# Mutating an antibody against a DUF861 protein

The target was a DUF861 domain-containing protein from Actinomycetes. Its site combined an aromatic, greasy patch with exposed strands and charged loops.

Target sequence: MTPVDHDPVERFNVYTVLWSPFPEFGGQEAQLHRSDDGTRMAASFKLSGRHSWTLEYDDFFYVIAGRATVTVNERETFAVSTGDFCRLRQGMRVIFDMSDDFHEVSILIADGAFDHTEH

Starting antibody Fv: VH: QVQLQESGPGLVKPSETLSLTCTVSGGSIKGSRFLWGWIRQPPGKGLEWIGSIYYRGYTTYNPSLKSRVTISVDTSKNQFSLKMNSMTAADTAVYYCARERLYSSGRSVFAKGMYLDYWGQGTLVTVSS VL: QSALTQPPSVSGAPGQRVAISCTGSSANIGGGFYVHWYQQLPRTAPKLLIYGNDKRPSGVPDRFSGSQSGTSASLVITGLQPEDEADYFCQSEDNDYPATVFGTGTKVTVL

The predicted pose of the binder on its target:
């Protein structure tokens, strides 16, 4: 058995990553990492406007630029801006009302593998 | 396989509170990708979503009903429940419980909606004096 | 609040094609939310028919197909059969409210 000679560290600059369309949110995403079982991801997002979604993961995110007003489960409302760090929990429904320059990086963690498709 | 069954009174007096329970069998209410919902259908009319609950207790409600609806979950009994205050004749309907499955595309990490993959058989609730 | 708009009824003879529209807005279907469809046979609970715009769960015949474009979605039934006589509902989510929104419903009549 030949040992692995090299396992390079994945490195990214969130300002120079390759962006892909994120059509569900009318913005852009960059997936930085996805574990084999899909329970851990790292990604960066450039979004704007008012959007809602439900968390399939705990989302530990850091605001790189811009600001947003966040409403959680129709009860708690707060603002985030550059430098703020926030943990949203799996199962929460959120509404983000984001500035045009909103940019954040997320670590996404779920407590079990999931399948995006059902047949 | 998962089955859902509504239980509760079929007759409620005007101004009183409806209380329904949904019992989940064949699977756990603690599924991380599922929410648990209540839907109603007045006789001969369409479907109206009432609200949903995640097993950790997070709720979302239809804004038109929000002021008089409470949904709760009891994970030890594998059950979730609906309370609706101030019932009127307009609230006469078949009430369904359902399992809601979060949906996202294979590339997305944020669920943009959910679909209802299992429904209870429904229970008619009549509001009458 | 918004409901998704469907025609109240459509009809066809056995073997024919019928299509059911589901019309939304930029806040729901046009806001990136997926469309799901339910069949409700007389005196029964609704049953999932299509999810994720165009996907069929196990056991749903391939004569049922779904699509989405812009702010609208469509359910198509080809080879219409007498057992397809039912009410059909689309369902999605809204960026503002509510978290789940149903269409107004369409009765399919088989002539």
């Amino acid at each position: 058995m030949t040992p692995v000679d090299h396992d390079p560290v994945e490195r990214f600059n969130v300002y120079t990553v390759l962006w892909s369309p994120f059509p569900e949110f009318g913005g852009q995403e960059a997936q930085l990492h996805r574990s084999d079982d899909g329970t851990r991801m790292a990604a960066s997002f450039k979004l704007s406007g008012r959007h809602s979604w439900t968390l399939e993961y705990d989302d530990f995110f850091y605001v790189i630029a811009g600001r947003a007003t966040v409403t959680v489960n129709e009860r708690e409302t707060f603002a985030v801006s550059t430098g703020d760090f926030c943990r949203l929990r799996q199962g929460m429904r959120v509404i983000f009302d984001m500035s045009d320059d909103f940019h954040e990086v997320s670590i996404l963690i779920a407590d079990g593998a999931f399948d995006h498709t059902e047949h | 396989q998962v089955q859902l069954q509504e239980s509760g009174p079929g007759l409620v007096k005007p101004s009183e509170t409806l209380s329904l329970t949904c019992t989940v069998s064949g699977g756990s209410i603690k599924g991380s990708r599922f929410l648990w919902g209540w839907i109603r259908q007045p006789p001969g009319k369409g479907l109206e979503w009432i609200g949903s609950i995640y097993y950790r207790g997070y709720t979302t409600y239809n804004p038109s009903l929000k002021s008089r609806v409470t949904i709760s979950v009891d994970t030890s009994k594998n059950q979730f429940s609906l309370k609706m205050n101030s019932m009127t004749a307009a609230d006469t309907a078949v009430y369904y419980c359902a399992r809601e499955r979060l949906y996202s595309s294979g590339r997305s990490v944020f669920a943009k909606g959910m679909y209802l993959d299992y429904w209870g058989q429904g229970t008619l609730v009549t509001v009458s004096s | 609040q918004s409901a998704l708009t469907q025609p109240p009824s459509v009809s066809g003879a056995p073997g024919q094609r019928v299509a059911i529209s589901c019309t939304g807005s930029s806040a729901n279907i046009g806001g990136g939310f997926y469309v799901h469809w339910y069949q409700q046979l007389p005196r029964t609970a609704p049953k999932l028919l299509i999810y994720g715009n165009d996907k069929r769960p196990s056991g749903v015949p391939d004569r049922f197909s779904g699509s989405q474009s812009g702010t609208s979605a469509s359910l198509v039934i080809t080879g219409l059969q007498p057992e397809d006589e039912a009410d059909y509902f689309c369902q999605s989510e809204d960026n503002d409210y509510p978290a789940t929104v149903f269409g107004t419903g369409t009765k399919v009549t088989v002539l």

All structures and binding effects here were computational predictions, not measurements. Numbering runs sequentially along each chain; antibody residues carry VH or VL, and unlabelled residues are the target's. Each candidate was built on and compared with the best design so far, the reference.

## VH R33Y and VH L102Y

VH R33 lay against F114, and VH L102 against T54 and E56. The predicted result was a large setback. No reliable pose emerged, so the contacts could not explain it.

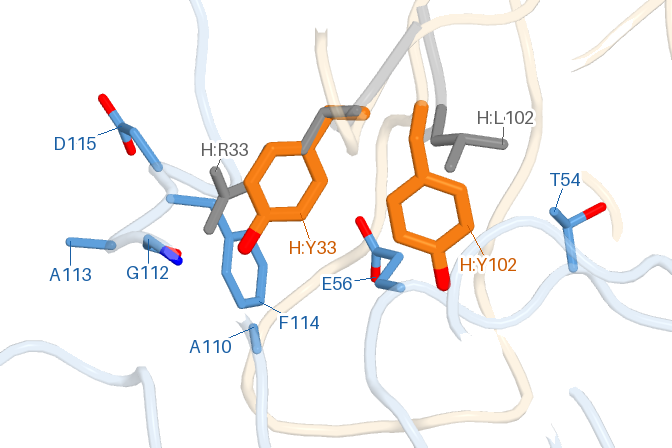
VH R33Y and VH L102Y overlaid on the earlier pose near T54, E56 and F114, with old side chains gray, new ones orange and target residues blue. Dashes in these pictures mark polar contacts in a single prediction; some don't hold up in repeat predictions, and the text doesn't count them.

## VH R56L and VL D96N

VH R56 hydrogen-bonded to Q90's backbone, close to the like-charged R89, while VL D96 formed a salt bridge with R50. The variant was predicted to lose much affinity. Neither replacement held a steady contact; losing the polar links may have outweighed any relief from repulsion.

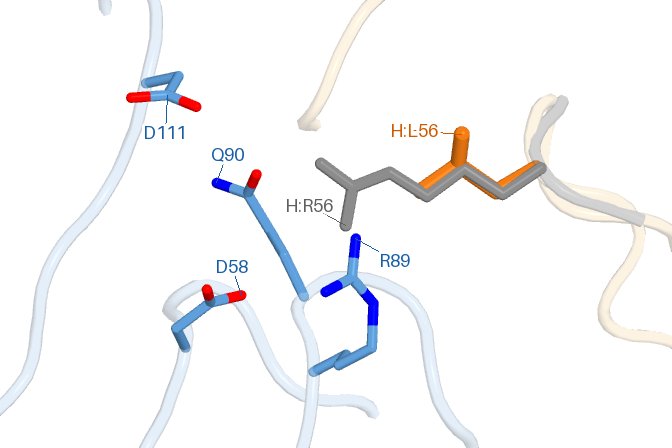
VH R56L near D58, R89, Q90 and D111.

## VH V109I and VL P98L

VH V109 nestled against M41, F45 and L108, while VL P98 only grazed R93. One would expect this candidate to bind more tightly, and it became the reference. VH I109 additionally reached Y57, and VL L98 spread across N73, R93, V94 and I95. Larger aliphatic side chains probably filled spare room, though their contributions were not separated.

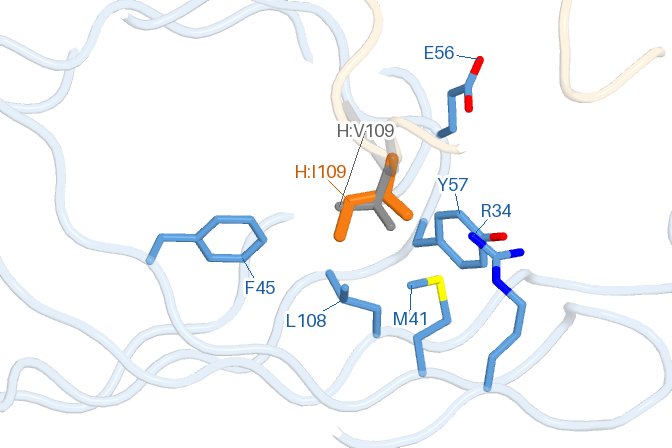
VH V109I near M41, F45, Y57 and L108.

## VH S32K, VL E93V and VL L98F

VH S32 brushed Q90, VL E93 paired with R93, and VL L98 covered the surface around V94. The prediction was much weaker binding. The pose shifted, and none of the replacements made steady contact. Valine cannot form a salt bridge, and phenylalanine may have been too bulky.

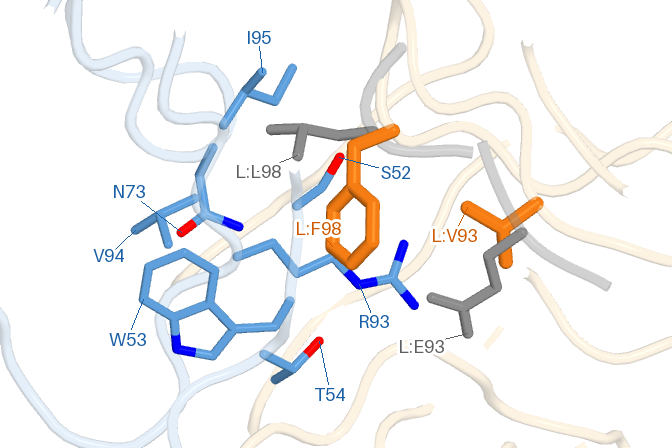
VL L98F and VL E93V near N73, R93, V94 and I95.

## VH S52E, VH S105G and VH F110P

VH S52 and VH S105 skimmed R93 and E24 respectively, while VH F110 sat among F22, F25, F45 and W53. In the model, this was a setback. VH E52 gained a salt bridge to R93, but VH G105 lost touch and VH P110 hardly met the target. Giving up the aromatic packing probably cost more than the charge pair returned.

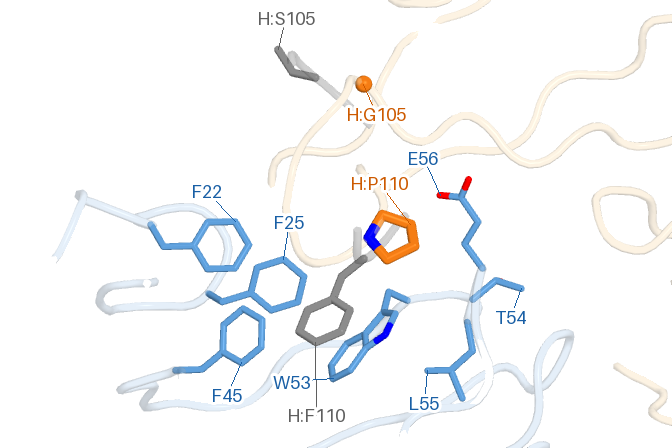
VH F110P and VH S105G near F22, F25, F45 and W53.

## VH R56K, VH K112F and VH M114G

In the reference, VH R56 paired with D111 and VH M114 rested on R93. VH K112 lay along E24 and F25, hydrogen-bonding to S52's backbone. Predicted affinity fell sharply. VH F112 kept the packing but could not donate that bond, VH K56 barely reached D111, and VH G114 lost contact. Any of these losses could have mattered.

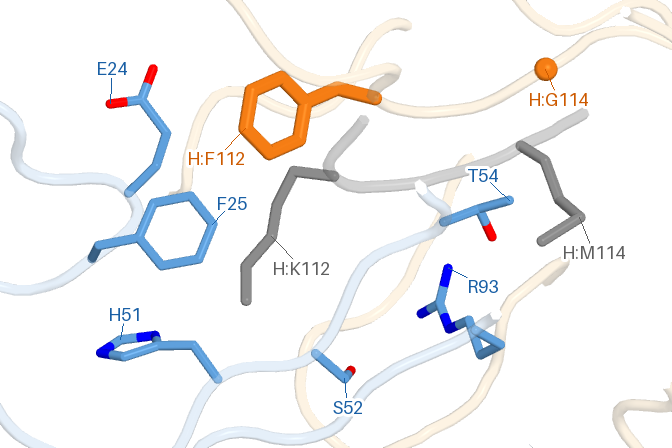
VH K112F and VH M114G near E24, F25, S52 and R93.

## VH Y58S, VL F33N and VL Y34V

VH Y58 covered R89, G91 and M92, VL F33 leaned on S52, and VL Y34 packed and hydrogen-bonded with E24. One would expect far weaker binding from this candidate. The smaller replacements made glancing contact at best, and neighbouring VH backbone bonds to N73 and E74 disappeared. Losing the tyrosines was a plausible cause.

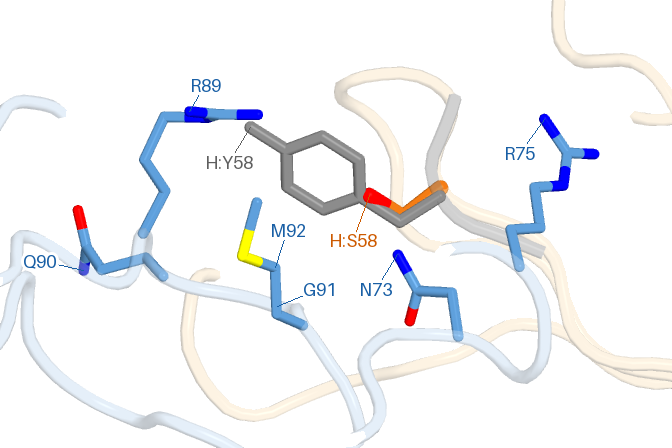
VH Y58S near N73, R89, G91 and M92.

## VH Y54D, VH Y58Q and VH A111R

VH Y54 and VH Y58 together blanketed R89 through M92, while VH A111 tucked against T54 and E56, bonding backbone to backbone with T54. The computed verdict was greatly weakened binding. With no trustworthy pose, stripped aromatic packing and crowding by arginine remained only guesses.

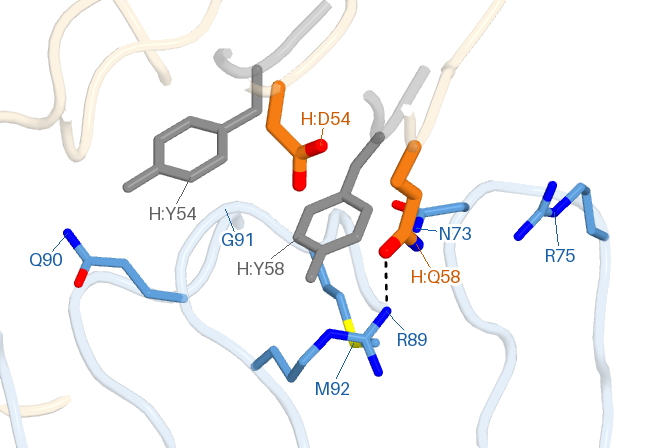
VH Y58Q and VH Y54D near R89, Q90, G91 and M92.

## VH G106R and VH M114L

VH G106 had no steady partner, and VH M114 packed against R93. The pair was a predicted setback. VH R106 found no partner either, and VH L114 kept the R93 contact. Farther away, VL D94 lost its backbone bond to S52, but the contacts offered no clear explanation.

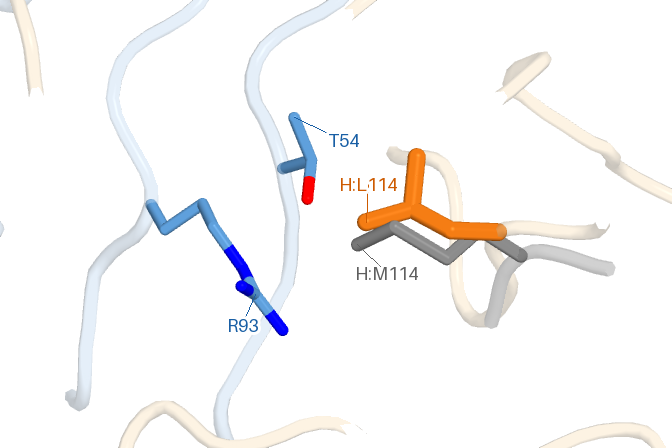
VH M114L near T54 and R93.

## VL D96N and VL L98P

VL D96 held R50 through a salt bridge and a backbone bond, while VL L98 touched N73, R93, V94 and I95. The variant was expected to lose considerable affinity. VL N96 still hydrogen-bonded to R50, without the charge. The restored proline touched E74 and bonded to R93 through its backbone, but leucine's broad packing was gone. Both losses probably contributed.

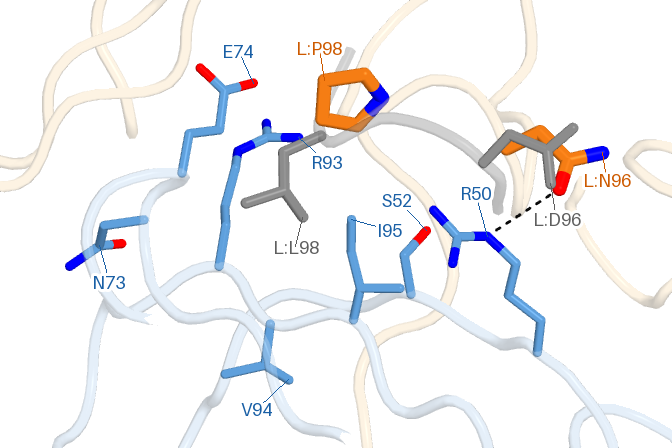
VL L98P and VL D96N near R50, E74, R93, V94 and I95.

## VH Y61E and VH Y118F

VH Y61 packed against E74 and bonded to it through its backbone; VH Y118 had no steady target contact. One would expect this candidate to bind much more weakly. VH F118 stayed uninvolved, while VH E61 paired with R75 and VH T59 lost its backbone bonds to N73 and E74. An acid beside E74 may have unsettled this edge.

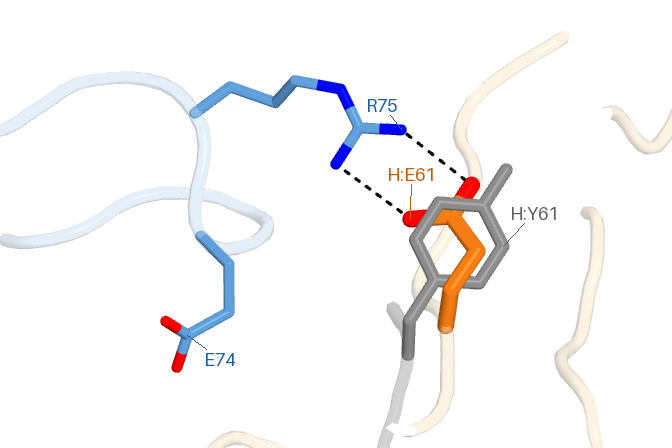
VH Y61E near E74 and R75.

## VH R33I and VH R101T

VH R33 now paired with E56 besides touching F114, and VH R101 skirted T117, E118 and H119. Modelled binding weakened drastically, and no dependable pose was found. Removing positive charge opposite acidic loops was a possible cause.

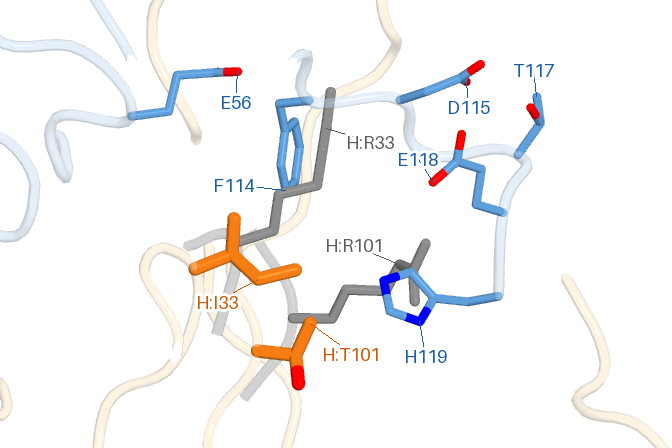
VH R33I and VH R101T near E56, F114 and E118.

## VH Y54Q and VL N95S

VH Y54 lay over Q90 and G91. VL N95 packed against R50 and H51, with hydrogen bonds to R50 and S52. This amounted to a large predicted setback. VH Q54 retained only G91, and VL S95 merely brushed the target, perhaps too short to replace asparagine.

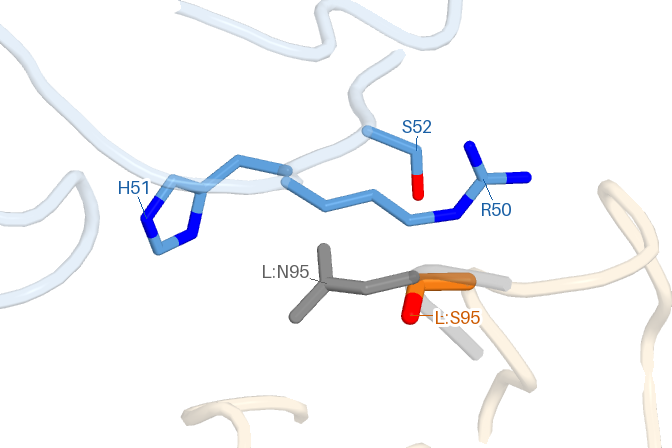
VL N95S near R50, H51 and S52.

## VH G106R, VH M114L and VL F33N

VH G106 lacked a steady contact, VH M114 met R93, and VL F33 rested on S52. This variant was predicted to gain affinity and became the reference. VH R106 remained unpartnered, VH L114 kept R93, and VL N33 only grazed S52. Elsewhere, VL G31 and VH K112 engaged H51, and VH R101 paired with E118.

Since the same VH pair had fared worse alone, VL F33N made the difference in this background. Removing the ring may have let neighbouring residues settle closer.

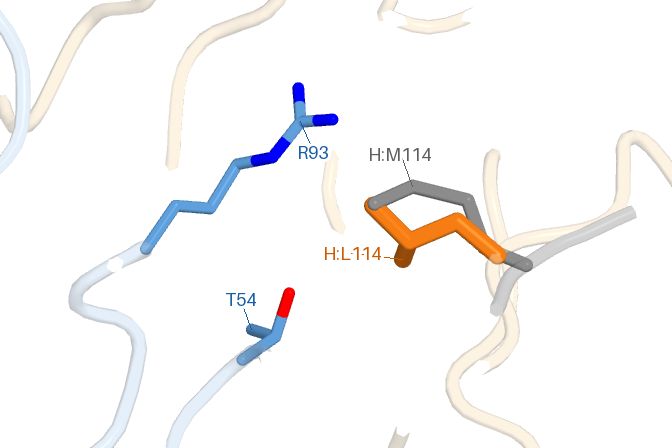
VH M114L beside T54 and R93.

## VH G57S, VH I109L and VL N33R

VH G57 and VL N33 lightly touched R75 and S52 respectively, while VH I109 packed against M41, F45 and L108. One would expect much weaker binding here. VH S57 and VH L109 kept similar contacts, and VL R33 gained hydrogen bonds to S52. However, VH K112 lost its hold on H51 and S52, suggesting that arginine displaced it, although no candidate tested that mutation alone.

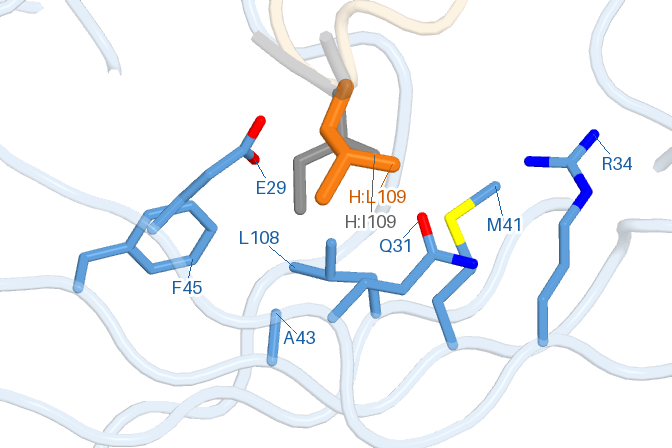
VH I109L near M41, F45 and L108.

## What the target wants

The best design carried VH G106R, VH V109I, VH M114L, VL F33N and VL P98L. It had a confidently modelled interface and was predicted to bind far better than the start.

Final sequence: VH: QVQLQESGPGLVKPSETLSLTCTVSGGSIKGSRFLWGWIRQPPGKGLEWIGSIYYRGYTTYNPSLKSRVTISVDTSKNQFSLKMNSMTAADTAVYYCARERLYSSRRSIFAKGLYLDYWGQGTLVTVSS VL: QSALTQPPSVSGAPGQRVAISCTGSSANIGGGNYVHWYQQLPRTAPKLLIYGNDKRPSGVPDRFSGSQSGTSASLVITGLQPEDEADYFCQSEDNDYLATVFGTGTKVTVL

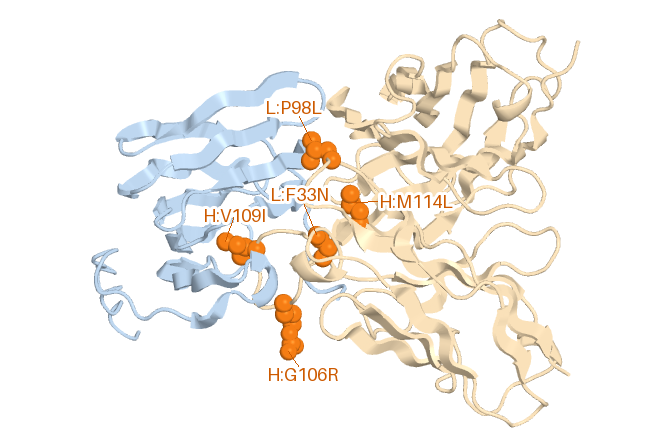
The final complex, with the target pale blue, the antibody pale orange and mutated side chains as orange spheres.

The predictions favored hydrophobic packing at the core: isoleucine at VH 109 against M41, F45 and L108, phenylalanine at VH 110 among the target's aromatics, and leucine at VL 98 beside V94 and I95. They also favored tyrosines at VH 54, VH 58, VH 61 and VL 34.

Around that core, the preferred designs matched charges: VL E93 with R93, VL D96 with R50, VH R56 with D111 and VH R101 with E118. They kept VH R33 by F114, VH K112 and VL N95 bonded to S52, and a modest polar residue at VL 33.

The changes to avoid, by these predictions, were shrinking the aromatic anchors, neutralizing paired charges, and trading established packing or backbone bonds for a new polar contact. Because mutations came in groups, most of these single-position preferences remained inferences.